The binder covers a surface of the Smr domain of Schizosaccharomyces pombe protein C11H11.03c made up of a helical face and the loops beside it. The helix is acidic at one end and rich in arginine at the other, and the loops mix charged and hydrophobic side chains.

Target sequence: IDLHGLYIDEAVQAVQQRIENCIRRGDNHLHIIVGRGNHSANHVEKLRPAIVRMLEQQSIKYNSEVNEGRIYVYLP

The starting design is a helical minibinder of 87 residues: MSYADYSEPEVLRVIARIVRRNARRYVRNSGVSRAEFKAALREYLRENGEAHAEWLRRYAESEDDADTVAFVVALRARRRGEARRAQ

The two are predicted to dock like this:
């Protein structure tokens, strides 16, 4: 899922909806693109923590350290 | 499929059709009218316009991307309707 061009609250809600869709579909992982070129410098700085906070609040496993522009989500 | 033969309005029309097809669940659940959704979709495409062949490929070949756009557009349409009714 690519979140560029979205407001932070929209991006959080879009990721939540995608996670629900993934679980319903039986997918066990999701890749979230938070950074993409020069368009999102300050936006990425705020977007990444908001997504991570939401994932932690729902106790969803993730890894955001492998690639600066991506969050890897692991689903049951 | 050759996107070189498609004009900008034709490409946007195809993208809009795909997004509307995916939006059925979100529109029904949010109570957004078709007119409100259509207006929000047109604005979204205008704001996020890129090379139109690239847009068609992205949304026609990715159900997940079309679903995300449909959700966000429905969310934006709902906000406009709520703001209008709150006056």
């Amino acid at each position: 899922i690519d979140l560029h061009g979205l407001y932070i609250d929209e991006a959080v809600q879009a990721v939540q909806q995608r996670i629900e869709n993934c679980i319903r579909r039986g997918d066990n992982h999701l890749h979230i693109i938070v950074g993409r070129g020069n368009h999102s410098a300050n936006h990425v700085e705020k977007l990444r923590p908001a997504i991570v906070r939401m994932l932690e609040q729902q106790s969803i496993k993730y890894n955001s350290e492998v690639n600066e522009g991506r969050i890897y989500v692991y689903l049951p | 499929m050759s996107y070189a033969d498609y004009s900008e309005p034709e490409v946007l029309r195809v993208i809009a059709r795909i997004v509307r097809r995916n939006a059925r669940r979100y529109v029904r659940n949010s109570g957004v009218s078709r007119a409100e959704f259509k207006a929000a979709l047109r604005e979204y495409l205008r704001e996020n316009g890129e090379a139109h062949a690239e847009w068609l490929r992205r949304y026609a070949e990715s159900e997940d991307d079309a679903d995300t756009v449909a959700f966000v557009v429905a969310l934006r349409a709902r906000r406009r309707g709520e703001a209008r009714r709150a006056q």

Every structure and every effect on binding described here comes from computation, not from experiment. Each design is built on the baseline, meaning the best design so far, and compared with it.

The first design combines W55R in helix 2 with Y59R in the following loop, where neither aromatic residue holds a lasting contact with the target. Should these substitutions be made, recognition of the target is predicted to continue essentially unaltered, so the baseline stays. Both arginines land near the like charge of target Arg36, and salt bridges disappear between binder Asp67 and target Arg18 and between binder Arg79 and target Glu10. These contacts do not explain why there is no penalty.

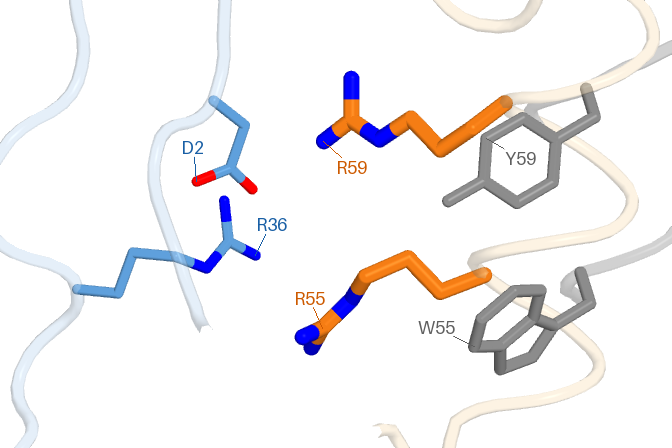
W55R and Y59R with target Asp2 and Arg36, showing old side chains in gray, new ones in orange and target residues in blue. The close-ups each come from a single predicted structure, whose polar contacts are dashed; the description keeps to bonds found in a majority of the models.

R25E and Y26V alter helix 1, where binder Arg25 lies near target Arg24, and binder Tyr26 rests on target Gln17 and hydrogen bonds to target Asn21. The pair is expected to lower affinity and is dropped. The binder can no longer be placed reliably. Valine has neither tyrosine's reach nor its hydroxyl, which may outweigh any relief of charge repulsion, although neither substitution is tested alone.

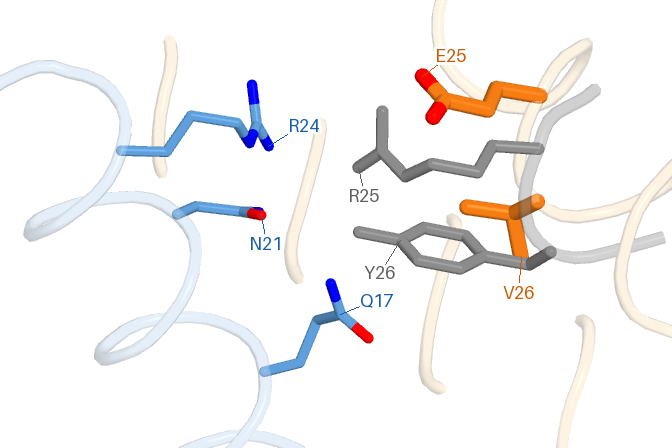
R25E and Y26V with target Gln17, Asn21 and Arg24.

R58D reverses a helix 2 charge near target Arg36, while L75Y replaces a helix 3 leucine lying against target Glu10 and Gln13. Carrying both, the binder is predicted to attach about as firmly, and neither is kept. Tyr75 retains the leucine's packing and hydrogen bonds to target Asp9. The pose shifts, bringing binder Trp55 against target Asp2, His4 and Arg36, but binder Asp64 and Asp67 lose polar links to the arginines of the target helix. Gains and losses plausibly cancel.

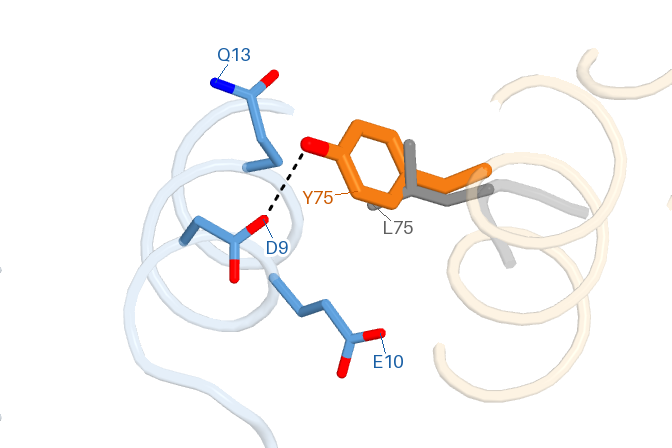
L75Y with target Asp9, Glu10 and Gln13.

R58Q removes the same charge near target Arg36, and D67N neutralizes a helix 3 aspartate that forms a salt bridge with target Arg18 and a hydrogen bond with target Asn21. Should both be made, modelled recognition deteriorates, and the baseline stands. No dependable binding geometry emerges. Losing an acidic partner for target Arg18 is a possible cause, but the two effects cannot be separated.

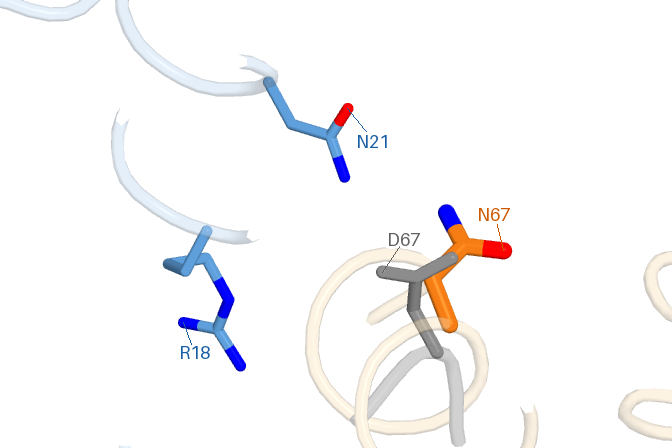
D67N with target Arg18 and Asn21.

P9E replaces a helix 1 proline with no persistent target contact. It is expected to leave affinity about intact and is not retained. The glutamate finds no partner either. Binder Asn48 and Glu50 now reach target His4, while binder Tyr26 lets go of target Gln17 and Asn21, apparently an even trade.

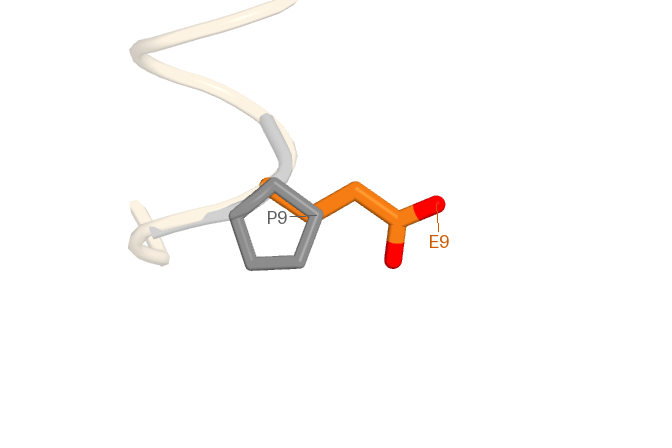
P9E with the old binder laid onto the new pose and no target residue near enough to draw.

D67W and V72Y put large rings on helix 3, replacing the aspartate that engages target Arg18 and Asn21 and the valine that sits on target Leu6. Carrying them, the binder is predicted to attach far less firmly, and the design is set aside. Its position on the target becomes uncertain. The rings may crowd a closely fitting helix, compounding the loss of a salt bridge.

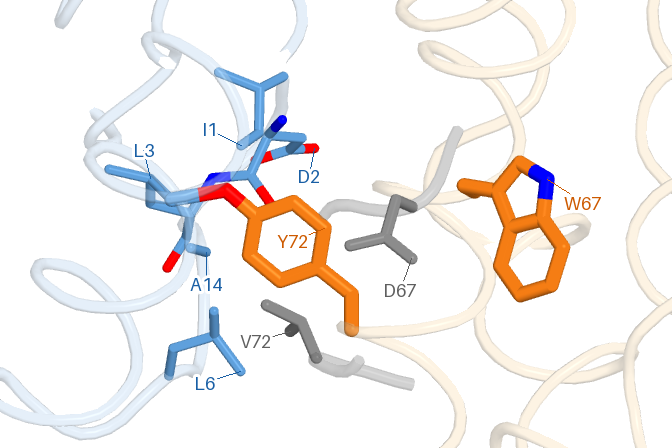
D67W and V72Y with target Ile1, Asp2, Leu3, Leu6 and Ala14, the old binder laid onto the new pose.

D67N returns alongside T68D. Binder Asp67 engages target Arg18 and Asn21, and binder Thr68 touches target Ile1 and hydrogen bonds to the same arginine. With both substitutions, recognition is predicted to improve, and this design becomes the baseline. Asp68 lies against target Ile1 and Arg18 and forms a salt bridge with the latter, while Asn67 only grazes target Asn21. Binder Asp64 loses its backbone hydrogen bond to target Arg18 and nears target Asp27. Since D67N fares poorly alongside R58Q, the likely lesson is that this arginine needs a nearby acid and that position 68 presents one well.

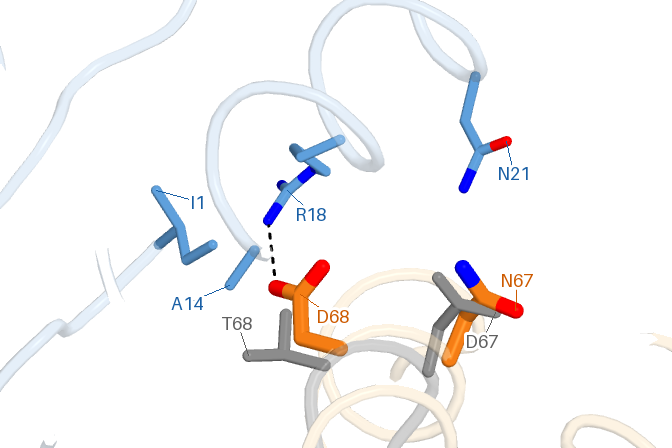
D67N and T68D with target Ile1, Ala14, Arg18 and Asn21.

S30K in helix 1 and Y59R in the loop replace residues without stable target contacts. Together they are expected to leave affinity much as it is, and neither is adopted. Lys30 stays unengaged, while Arg59 hydrogen bonds to the backbone of target Asp2. Binder Trp55 also engages that aspartate and binder His52 meets target His4, but binder Arg76 loses a hydrogen bond to the backbone of target Gly5, perhaps offsetting the gains.

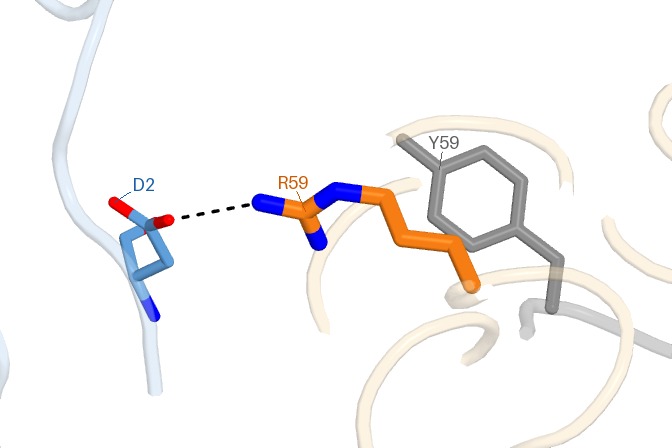
Y59R with target Asp2.

G81A replaces a helix 3 glycine that has no regular target partner. Carrying it, the binder is predicted to attach with roughly equal firmness, so the baseline is unchanged. Alanine generally favors a helix more than glycine does, but here it adds no contact.

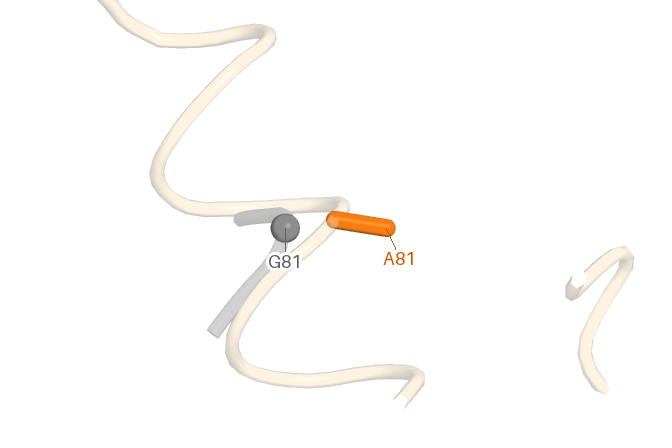
G81A, with no target residue close enough to draw.

G81A is next paired with W55R, which replaces a tryptophan that just brushes target Asp2 and Arg36. Should both be made, computed recognition improves slightly, and both join the baseline. Neither new residue contacts the target steadily, although binder Asn67 gains a hydrogen bond to target Asn21. Because G81A alone is neutral, W55R or the combination probably accounts for this small gain, perhaps indirectly.

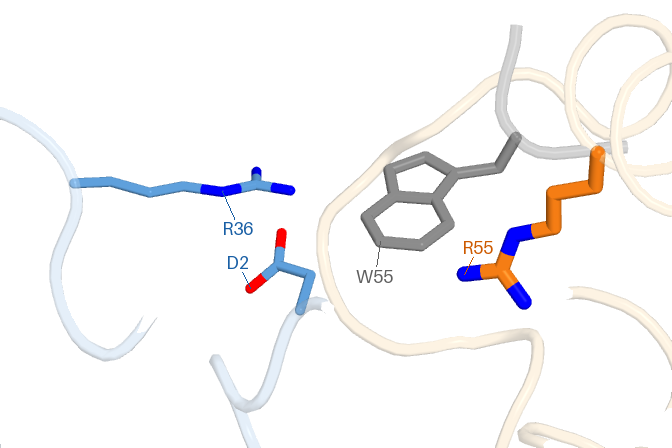
W55R with target Asp2 and Arg36.

N67E replaces the asparagine bonded to target Asn21, and V72I enlarges the valine on target Leu6. This pair is expected to lower affinity, though with some doubt, and is not kept. Glu67 only skims target Asn21 and Arg25, while Ile72 reaches both Leu6 and Ala14 of the target. Binder Arg55 gains a salt bridge to target Asp2, but binder Arg25 loses its hydrogen bond to target Asn21 and binder Asp64 stops packing against target Arg18. The larger side chains may disturb how helix 3 sits.

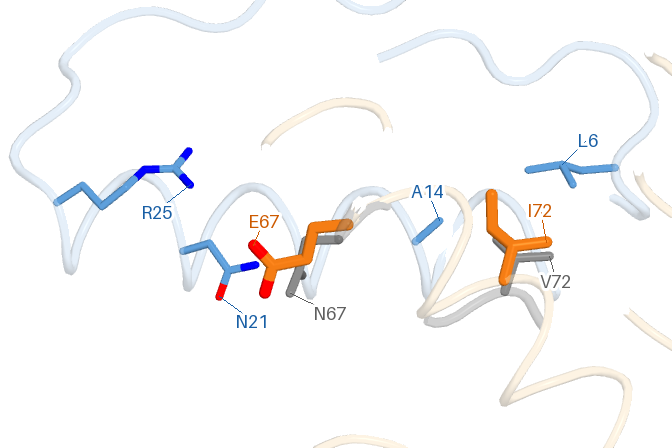
N67E and V72I with target Leu6, Ala14, Asn21 and Arg25.

N48I changes a helix 2 residue in faint contact with target His4, and N67S shortens the partner of target Asn21. The modelled binder attaches about as firmly as before, and the baseline holds. Ile48 has no lasting contact and Ser67 scarcely reaches target Asn21, suggesting that the hydrogen bond from position 67 is dispensable.

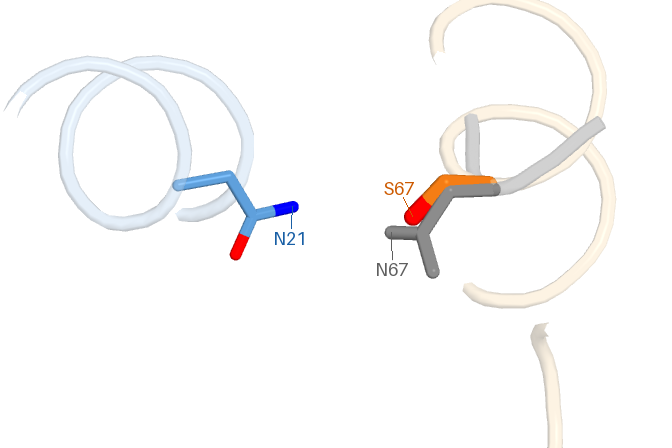
N67S with target Asn21.

R58E changes an arginine that now lacks a steady partner, and D68I replaces the aspartate that touches target Ile1 and pairs with target Arg18. Should both be made, recognition is predicted to deteriorate sharply, so they are discarded. No trustworthy pose remains. Isoleucine cannot form the salt bridge, which is the likeliest cause, especially as an acid at position 58 is tolerated alongside L75Y. A contribution from R58E remains possible.

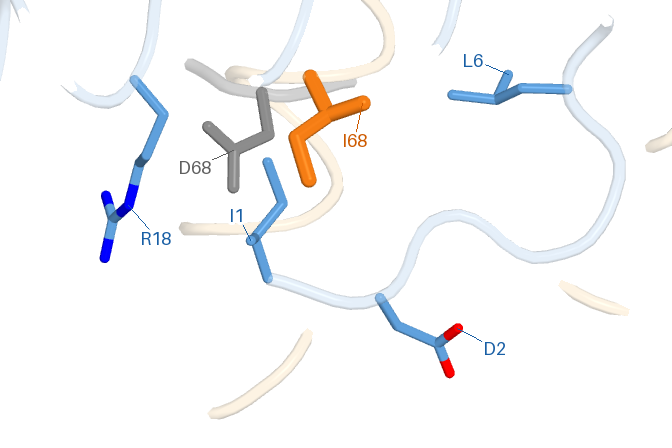
D68I with target Ile1, Asp2, Leu6 and Arg18.

Y59R is now made alone, at a loop tyrosine that still has no consistent target contact. It is expected to raise affinity and enters the baseline. Arg59 makes no steady contact itself, but binder Arg55 gains a salt bridge with target Asp2. The benefit appears indirect and dependent on context: the same two arginines give no gain in the starting design, which lacks D67N, T68D and G81A.

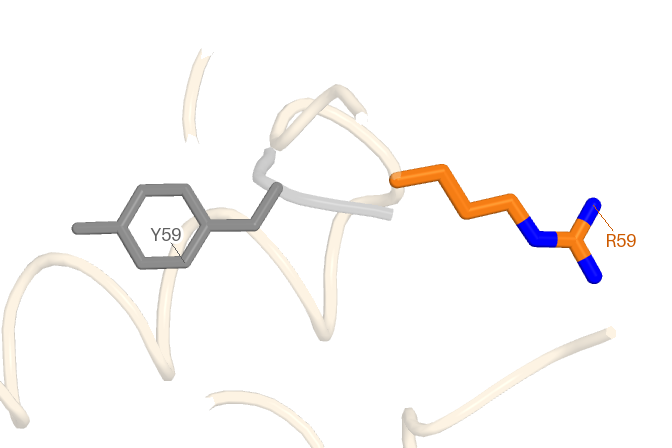
Y59R with the old binder laid onto the new pose and no target residue within drawing range.

D64W replaces a helix 3 aspartate that forms salt bridges with target Arg18 and Arg25 while lying near target Asp27. Carrying it, the binder is predicted to attach far less firmly, and the substitution is rejected. Trp64 instead lies against target Asp2 and Leu6 and hydrogen bonds to the backbone of the former. Binder Ser62 and Glu63 gain backbone hydrogen bonds, but binder Asn67, Val72 and Arg76 lose their contacts with target Asn21, Leu6 and Gly5, respectively. The ring seems to trade a charged anchor for a poorer arrangement of the helix.

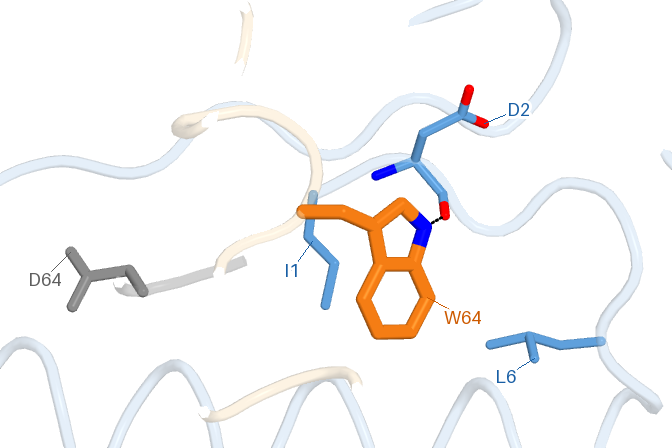
D64W with target Ile1, Asp2 and Leu6, the old binder laid onto the new pose.

The best design carries W55R, Y59R, D67N, T68D and G81A. It is predicted to bind far better than the start, with moderate confidence in the modelled interface.

Final sequence: MSYADYSEPEVLRVIARIVRRNARRYVRNSGVSRAEFKAALREYLRENGEAHAERLRRRAESEDDANDVAFVVALRARRRAEARRAQ

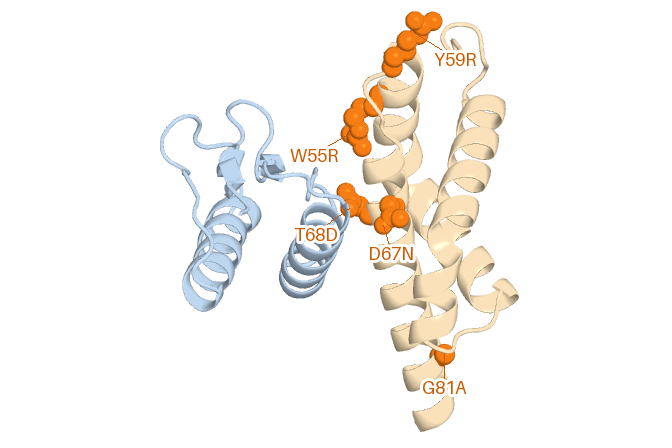
The final complex, with the target in pale blue, the binder in pale orange and side chains that differ from the start as orange spheres.

The predictions favor a binder whose helix 3 complements the target's charges. At one end, aspartates at binder positions 64, 65 and 68 gather around target Arg18, with Asp64 also reaching target Arg25. At the other, binder Arg76 and Arg79 pair with target Glu10 and Asp9. Between them, the binder's hydrophobic Phe71, Val72 and Leu75 cover target Leu6 and the helical face from Glu10 to Gln17. On the flanks, the models favor keeping binder Tyr26 against target Gln17 and Asn21, a small polar residue at 67 once Asp68 is present, and, in that setting, arginines at 55 and 59, the first pairing with target Asp2. They argue against stripping acids from around target Arg18, against hydrophobic replacements at 64 or 68, and against enlarging 67 and 72 together. Extra contacts near target His4 bring no predicted gain when others are lost in exchange.